# Tuning a nanobody against a Prevotellaceae acyltransferase

The target, an acyltransferase from Prevotellaceae: MRLIGIKIGKNAHIGANVTITMNCVLLTHYLTPHKDGNLTYDTGKLTIGNDVFIGANSVIATPVTIGDNVVIAAGSVVTRNIPSNCLVGGVPARVLRNFVVDK

The starting binder, a 118-residue nanobody: QVQLVETGGGLVQPGGSLKLSCAASGSISLIFKMGWYRQAPGKQRELVATMSFTGRIKSEDSVKGRFTISRDNAKNTVYLQMNSLKPEDTAVYYCNAIMVGSRAGEYWGQGTQVTVSS

The site spans target strands carrying R2, N17, T19, V52, F53, V70, V71, L87, R97 and N98, and loops carrying D51, N69, F99, V100, D102 and K103. Numbering is sequential along each chain, without an antibody scheme. Every structure and outcome here is computed, and none has been measured. Each trial modifies the current lead, initially the starting binder.

## Trial 1: K to R at position 33, V to T at 100

In CDR1, binder K33 hydrogen-bonds to target N69. In CDR3, binder V100 rests against target F53 and V71. Do these substitutions weaken predicted binding?

Result: Yes, it is predicted to be far weaker. Both changes look conservative, yet no reliable pose emerges to explain the loss. The starting design stays.

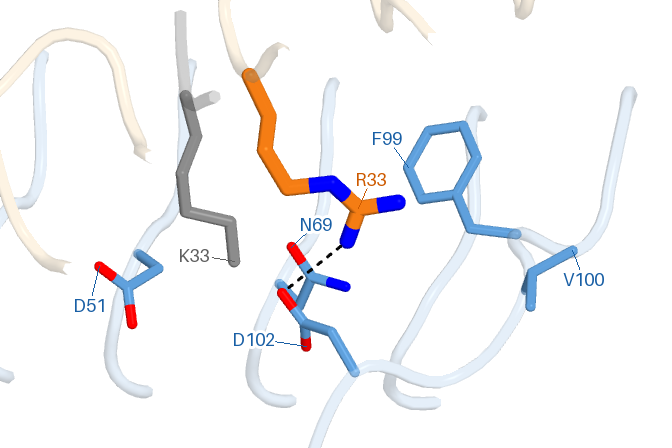
K to R at position 33 near target D51, N69, F99, V100 and D102, with the old side chain gray, the new one orange and target residues blue. In every panel, a dashed line is a polar contact in that particular model; the text counts only contacts that most of the models share.

## Trial 2: F to S at position 53, E to I at 106

Binder F53, in CDR2, touches target T19. Binder E106, in CDR3, lies against target F99 and V100 and hydrogen-bonds to the latter's backbone. What is the net effect on modelled binding?

Result: A large predicted loss, so both are dropped. The variant's placement is uncertain, though isoleucine cannot supply glutamate's side-chain hydrogen bond, which may contribute.

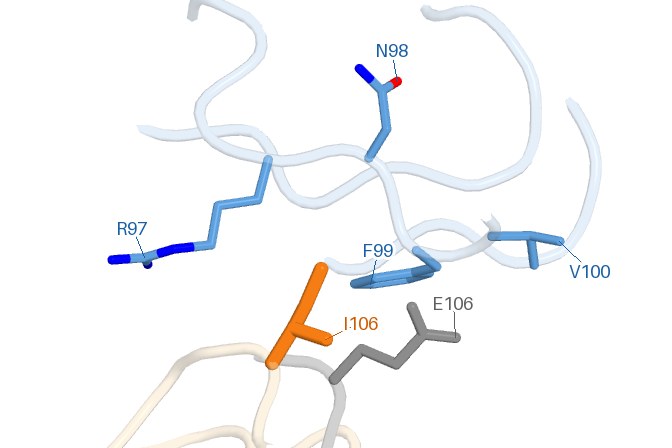
E to I at position 106, with target R97, N98, F99 and V100.

## Trial 3: F to H at position 32, K to R at 33, F to L at 53, I to L at 98

Binder F32, in CDR1, covers target D51, V52 and F53. Binder K33, F53 and I98 meet target N69, T19 and F99, respectively. Is this variant modelled as stronger than the current lead, or weaker?

Result: A far weaker predicted binder, with no dependable pose, and it is discarded. Polar histidine may suit the target's hydrophobic patch poorly, but its effect is not isolated.

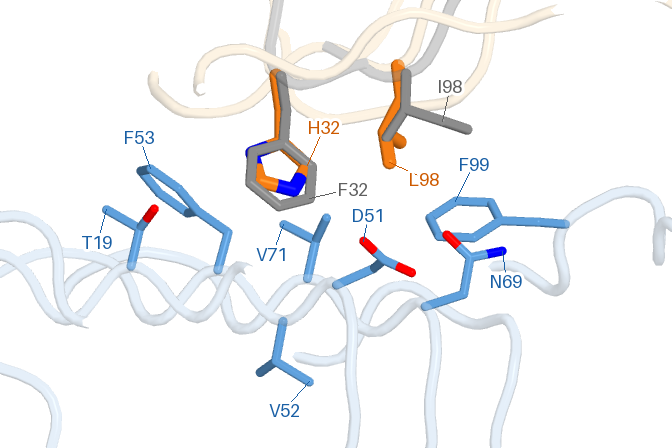
F to H at position 32 and I to L at 98, with target D51, V52, F53 and F99.

## Trial 4: K to G at position 58, E to W at 106

Binder K58, in CDR2, only grazes target K103, while binder E106 holds the target's F99 and V100. Is the variant predicted to be a weaker or stronger partner?

Result: Weaker, by prediction, and the lead is unchanged. The pose is unresolved. Tryptophan, like isoleucine, cannot accept a hydrogen bond as glutamate does, and glycine may loosen CDR2.

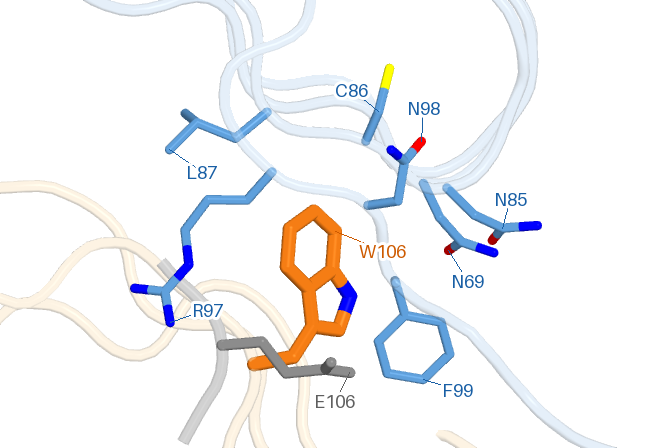
E to W at position 106, with target L87, R97, N98 and F99.

## Trial 5: S to Y at position 52, V to T at 100

Binder S52, in CDR2, hydrogen-bonds to target N17, and binder V100 sits on target F53 and V71. Does this pair weaken predicted binding?

Result: No, predicted binding is stronger, and this becomes the current lead. Binder Y52 lies against target D51 and hydrogen-bonds to target N69 and D102, while binder T100 keeps target F53. Elsewhere, binder L30 gains target F53, framework Y37 gains target V100, and binder F32 trades target V52 for V71. Tyrosine's reach probably helps by carrying a hydroxyl to polar groups too distant for serine, though the substitutions are not separated here.

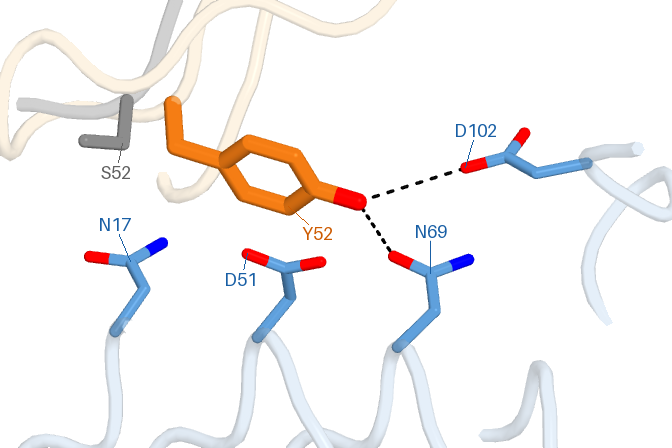
S to Y at position 52, with target N17, D51, N69 and D102.

## Trial 6: I to L at position 98, T to F at 100, A to V at 104, G to E at 105

In CDR3, binder I98, T100 and A104 touch target F99, F53 and L87, respectively, and binder G105 skims target L87 and R97. What is the net effect on computed binding?

Result: A large predicted loss, so none is kept. Added bulk may crowd the loop, but there is no trustworthy pose to check.

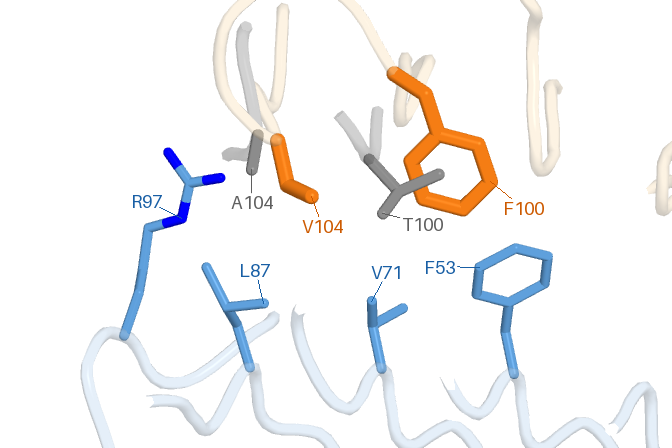
T to F at position 100 and A to V at 104, with target F53, V71, L87 and R97.

## Trial 7: L to F at position 30, R to H at 56

Binder L30, in CDR1, leans on target F53. Binder R56, in CDR2, lies along target N17 and D51, forming a salt bridge with the aspartate. Which describes the modelled variant, stronger or weaker?

Result: A weaker predicted binder, so the lead holds. Binder F30 still meets target F53. Binder H56 keeps target N17 and hydrogen-bonds to target D51, with which binder F32 loses contact. Trading a salt bridge for a bond from mostly neutral histidine is a plausible cost.

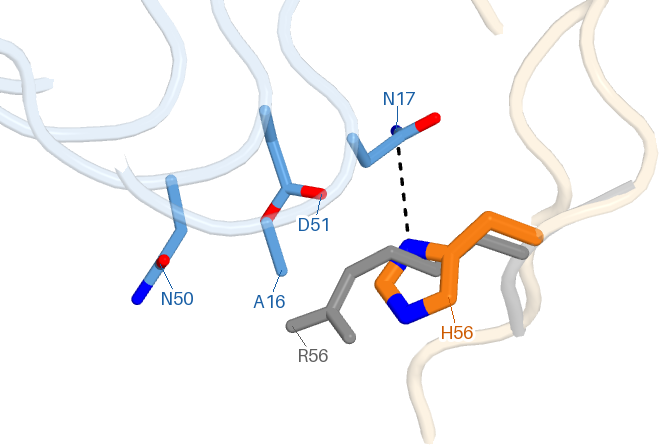
R to H at position 56, with target N17 and D51.

## Trial 8: K to R at position 33

In the current lead, binder K33 forms a salt bridge with target D102. Is the arginine variant expected to be a weaker or stronger partner?

Result: Stronger, the prediction suggests, and it becomes the current lead. Binder R33 keeps the bridge and adds a hydrogen bond to target N69, probably because its broad guanidinium group can serve both partners. This design differs from the trial 1 variant only by binder Y52, so the benefit seems to depend on that tyrosine.

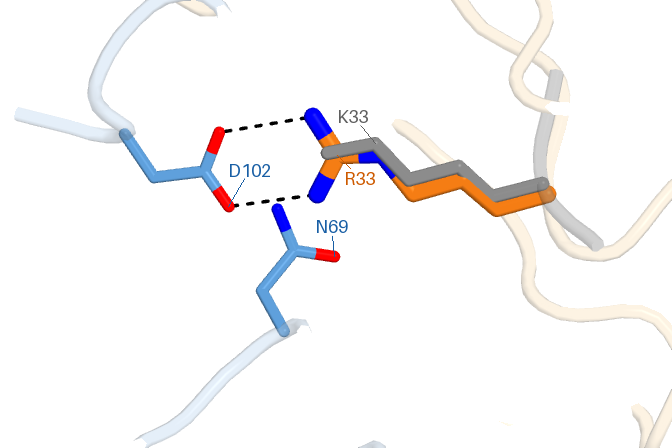
K to R at position 33, with target N69 and D102.

## Trial 9: L to F at position 30

Binder L30 still rests on target F53. Does phenylalanine alone weaken predicted binding?

Result: No, predicted binding is about the same, and the lead stays. Binder F30 touches the same target ring, and binder T100 gains target V71. Either hydrophobic side chain seems adequate, which points to histidine as the cost in trial 7.

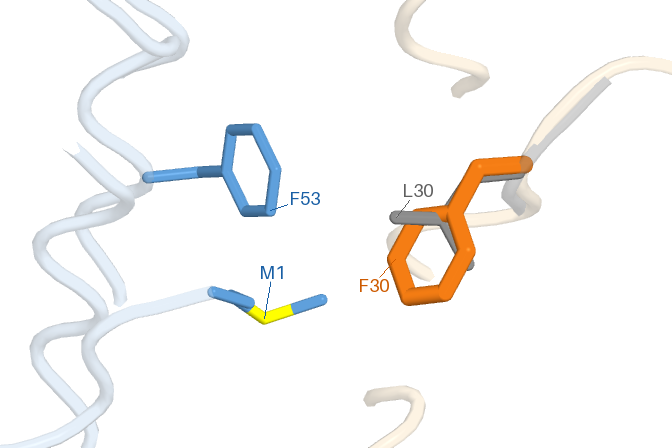
L to F at position 30, with target M1 and F53.

## Trial 10: R to Q at position 33, Y to W at 52, I to E at 98, T to E at 100

Binder R33 bonds to target N69 and D102, and binder Y52 engages target D51 and N69. Binder I98 and T100 touch target F99 and F53, respectively. What is the net effect on modelled binding?

Result: A large predicted loss, with no settled pose, and the lead stands. Placing carboxylates against aromatic rings is probably costly, as may be losing arginine's charge and tyrosine's hydroxyl.

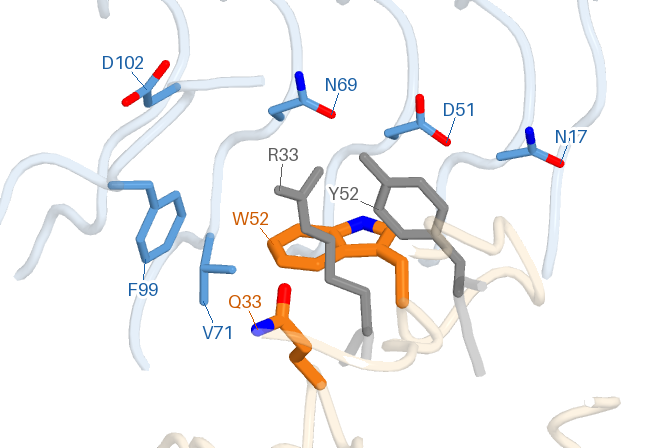
Y to W at position 52 and R to Q at 33, with target D51, N69 and D102.

## Trial 11: L to F at position 30, F to N at 53, R to H at 56, K to L at 58

Binder L30 touches target F53, and binder F53 touches target T19 and F53. Binder R56 and K58 form salt bridges with target D51 and D102, respectively. Is the variant computed to be stronger than the current lead, or weaker?

Result: A stronger predicted binder, and all four substitutions carry forward. Binder N53 hydrogen-bonds to target T19, and binder F30 keeps target F53. Binder H56 lies against target N17 and D51, hydrogen-bonding to the latter, while binder L58 makes no lasting contact. Binder Y52 and T100 add packing against target N69 and V71, respectively, and binder T54 loses its hydrogen bond to target N17.

Since the changes at 30 and 56 did not help earlier, those at 53 and 58 probably matter, perhaps because asparagine suits the target threonine's hydroxyl. The contacts do not fully explain a gain that sacrifices salt bridges.

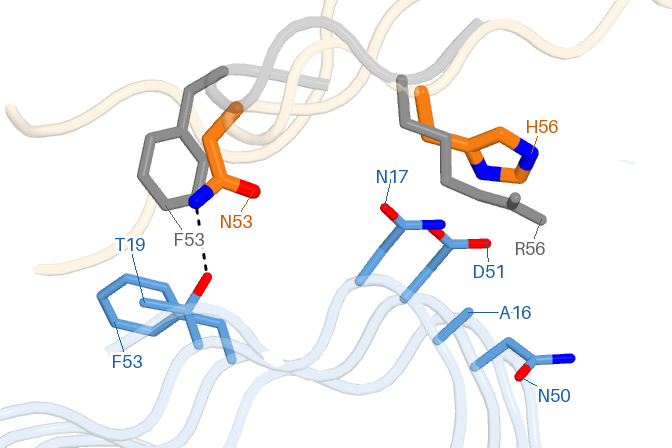
R to H at position 56 and F to N at 53, with target N17, T19, D51 and F53.

## Trial 12: N to D at position 53, L to K at 58, R to D at 103, A to L at 104

Binder N53 bonds to target T19, and binder A104 touches target L87. Binder L58 and R103 have no consistent partner. Is this variant a weaker or stronger predicted partner?

Result: Weaker, as modelled, and it is set aside. Binder K58 regains its bridge to target D102, binder L104 reaches target A73 and L87, and binder D103 stays unengaged. However, binder D53 only brushes target T19 and F53. Binder E106 gains target R97 but loses its backbone bond to target V100, and binder F32 and T54 lose packing against target V52 and R2, respectively. The lost contacts may outweigh the new ones.

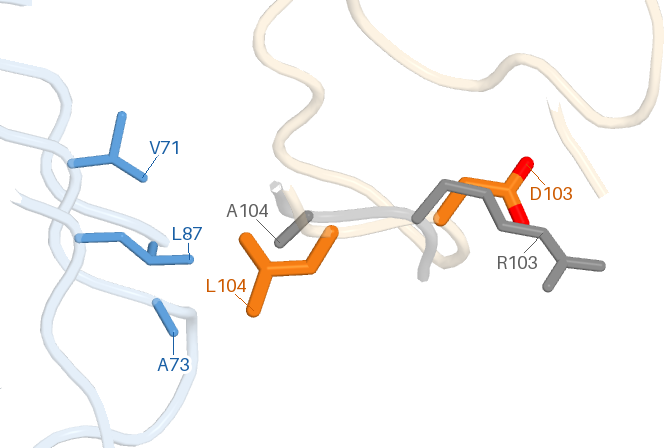
A to L at position 104 and R to D at 103, with target V71, A73 and L87.

## Trial 13: Y to S at position 52

Binder Y52 lies across target D51 and N69, hydrogen-bonding to the latter. Does restoring serine weaken predicted binding?

Result: Yes, it is predicted to be far weaker, so tyrosine stays. No clear pose remains. Serine is presumably too short to replace either the ring's packing or its distant hydroxyl.

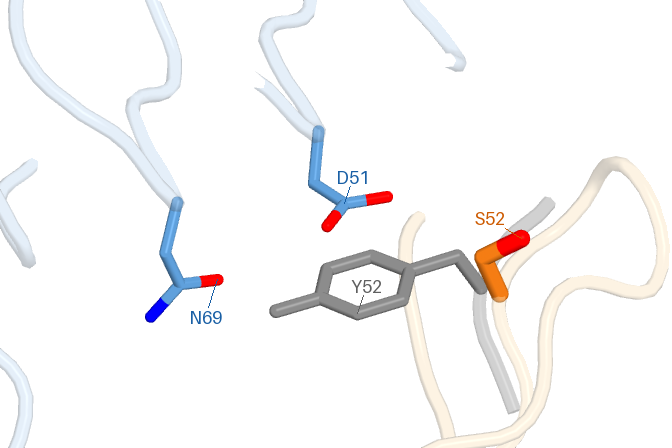
Y to S at position 52, laid onto the earlier design's pose, with target D51 and N69.

## Trial 14: Y to N at position 52, T to Q at 54

Binder Y52 engages target D51 and N69. Binder T54 touches target R2 and N17, with a backbone hydrogen bond to that arginine. What is the net effect on computed binding?

Result: A large predicted loss, and neither is kept. The geometry is uncertain, but removing tyrosine could suffice, leaving glutamine's effect unknown.

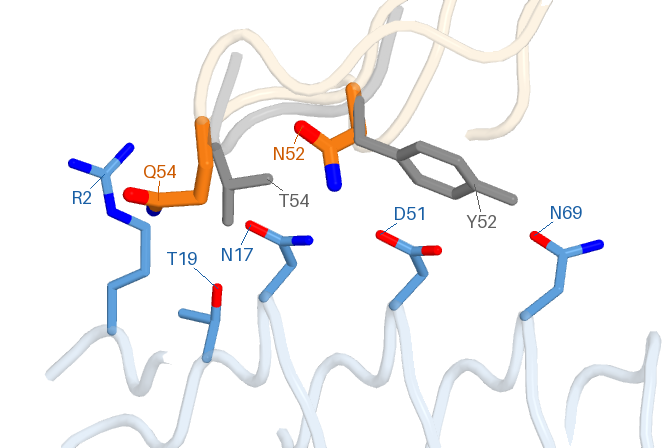
T to Q at position 54 and Y to N at 52, laid onto the earlier design's pose, with target R2, N17, D51 and N69.

## Trial 15: F to L at position 32, T to D at 54, I to T at 98, A to P at 104

Binder F32 spans target D51, V52, F53 and V71, and binder T54 meets target R2 and N17. Binder I98 and A104 touch target F99 and L87, respectively. Which describes the modelled variant, stronger or weaker?

Result: A far weaker predicted binder that cannot be placed reliably, so the lead remains. Smaller side chains at 32 and 98 may cost hydrophobic contact, and proline may distort CDR3.

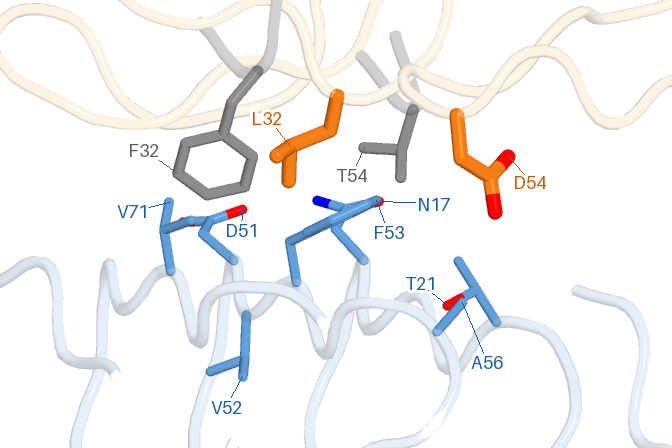
F to L at position 32 and T to D at 54, with target N17, D51, V52, F53 and V71.

## Trial 16: H to T at position 56

Binder H56 rests on target N17 and D51 and hydrogen-bonds to the aspartate. Is the threonine variant expected to be a weaker or stronger partner?

Result: Far weaker, by prediction, with no convincing pose, so histidine stays. Arginine and histidine both reach target D51, whereas short, branched threonine probably cannot.

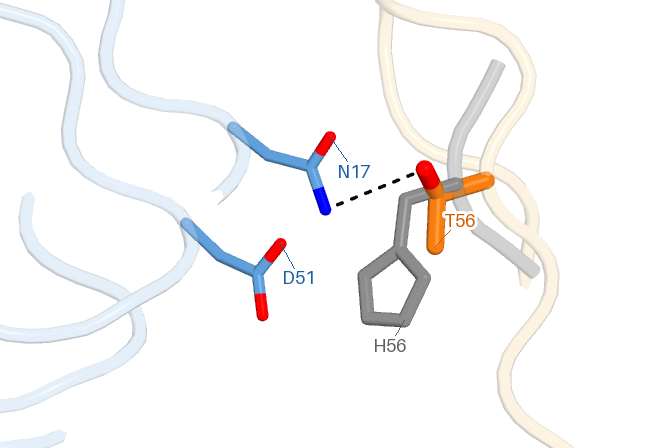
H to T at position 56, with target N17 and D51.

## Trial 17: R to K at position 33, N to Y at 53, R to D at 103, A to E at 104

Binder R33 and N53 hydrogen-bond to target N69 and T19, respectively. Binder A104 touches target L87, and binder R103 has no stable contact. Do these substitutions weaken predicted binding?

Result: Yes, predicted binding is far weaker, and the lead is retained. Binder K33 scarcely reaches target N69 and D102, and binder F32 loses target V52. Binder Y53 bonds to target T19 and touches target F53, while binder D103 remains unengaged. Binder E104 puts a charge against hydrophobic target L87, which may compound the lost bond at 33.

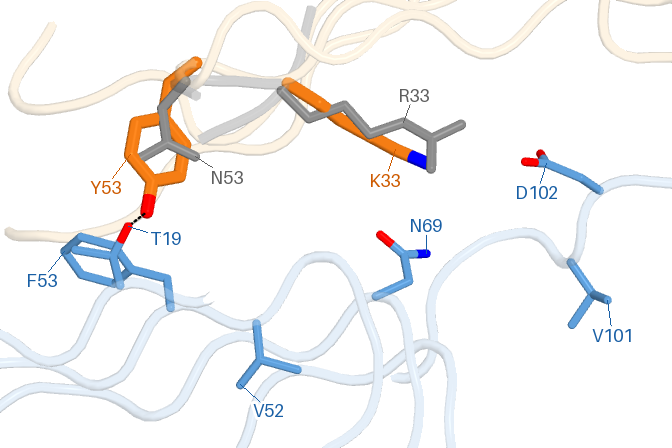
N to Y at position 53 and R to K at 33, with target T19, F53, N69 and D102.

## Trial 18: Y to T at position 52, N to S at 96, A to L at 104, G to D at 105

Binder Y52 holds target D51 and N69, and binder N96 has no regular partner. Binder A104 meets target L87, and binder G105 grazes target L87 and R97. What is the net effect on modelled binding?

Result: A large predicted loss, so none carries forward. The pose is undetermined, but the missing tyrosine is again a likely contributor.

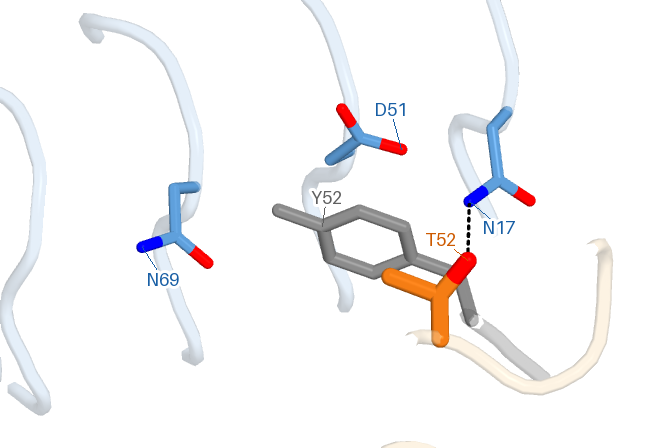
Y to T at position 52, with target N17, D51 and N69.

## Trial 19: F to M at position 32

Binder F32 sits against target D51, V52, F53 and V71. Is the methionine variant computed to be stronger than the current lead, or weaker?

Result: A far weaker predicted binder, lacking a reliable pose, so phenylalanine stays. Methionine is hydrophobic but flexible, which suggests that this patch needs a flat, rigid ring.

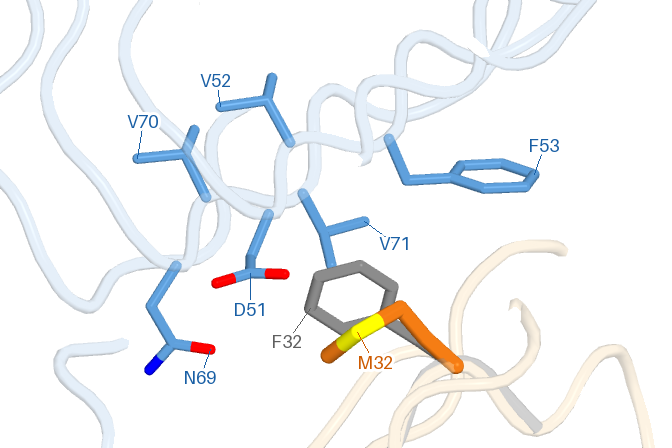
F to M at position 32, laid onto the earlier design's pose, with target D51, V52, F53 and V71.

## The final design

The best design overall comes from trial 11: QVQLVETGGGLVQPGGSLKLSCAASGSISFIFRMGWYRQAPGKQRELVATMYNTGHILSEDSVKGRFTISRDNAKNTVYLQMNSLKPEDTAVYYCNAIMTGSRAGEYWGQGTQVTVSS

It differs from the start by carrying F30, R33, Y52, N53, H56, L58 and T100. Its interface is modelled with confidence, and its predicted binding is far stronger than the starting binder's.

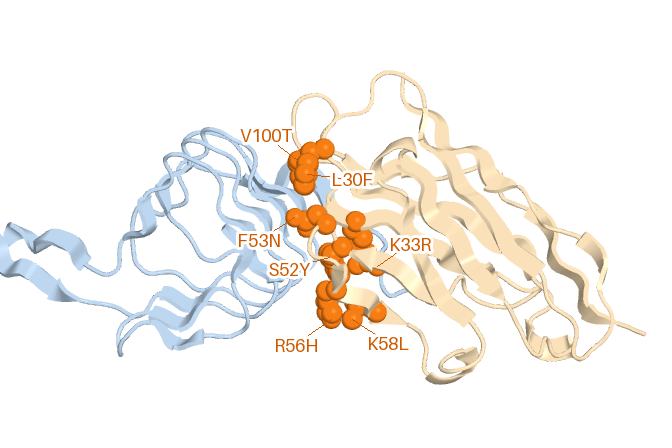
The final complex, with the target pale blue, the binder pale orange and side chains that differ from the start as orange spheres.

## What this target wants

The predictions favor aromatic anchors: binder F32 on the patch around target V52, F53 and V71, and binder Y52 across target D51 and N69. With that tyrosine present, they prefer arginine to lysine at binder position 33, beside target N69. Binder position 56 appears to need a hydrogen-bond donor long enough to reach target D51.

Combined substitutions give less direct support for binder N53 at target T19, binder I98 at target F99, binder E106 at the backbone of target V100, and compact residues at binder positions 100 and 104. Binder position 30 accepts leucine or phenylalanine, and a salt bridge from 58 seems dispensable.

The predictions argue against removing either anchor ring, shortening binder residue 56 to threonine and, more tentatively, placing acidic side chains against target F53, L87 or F99.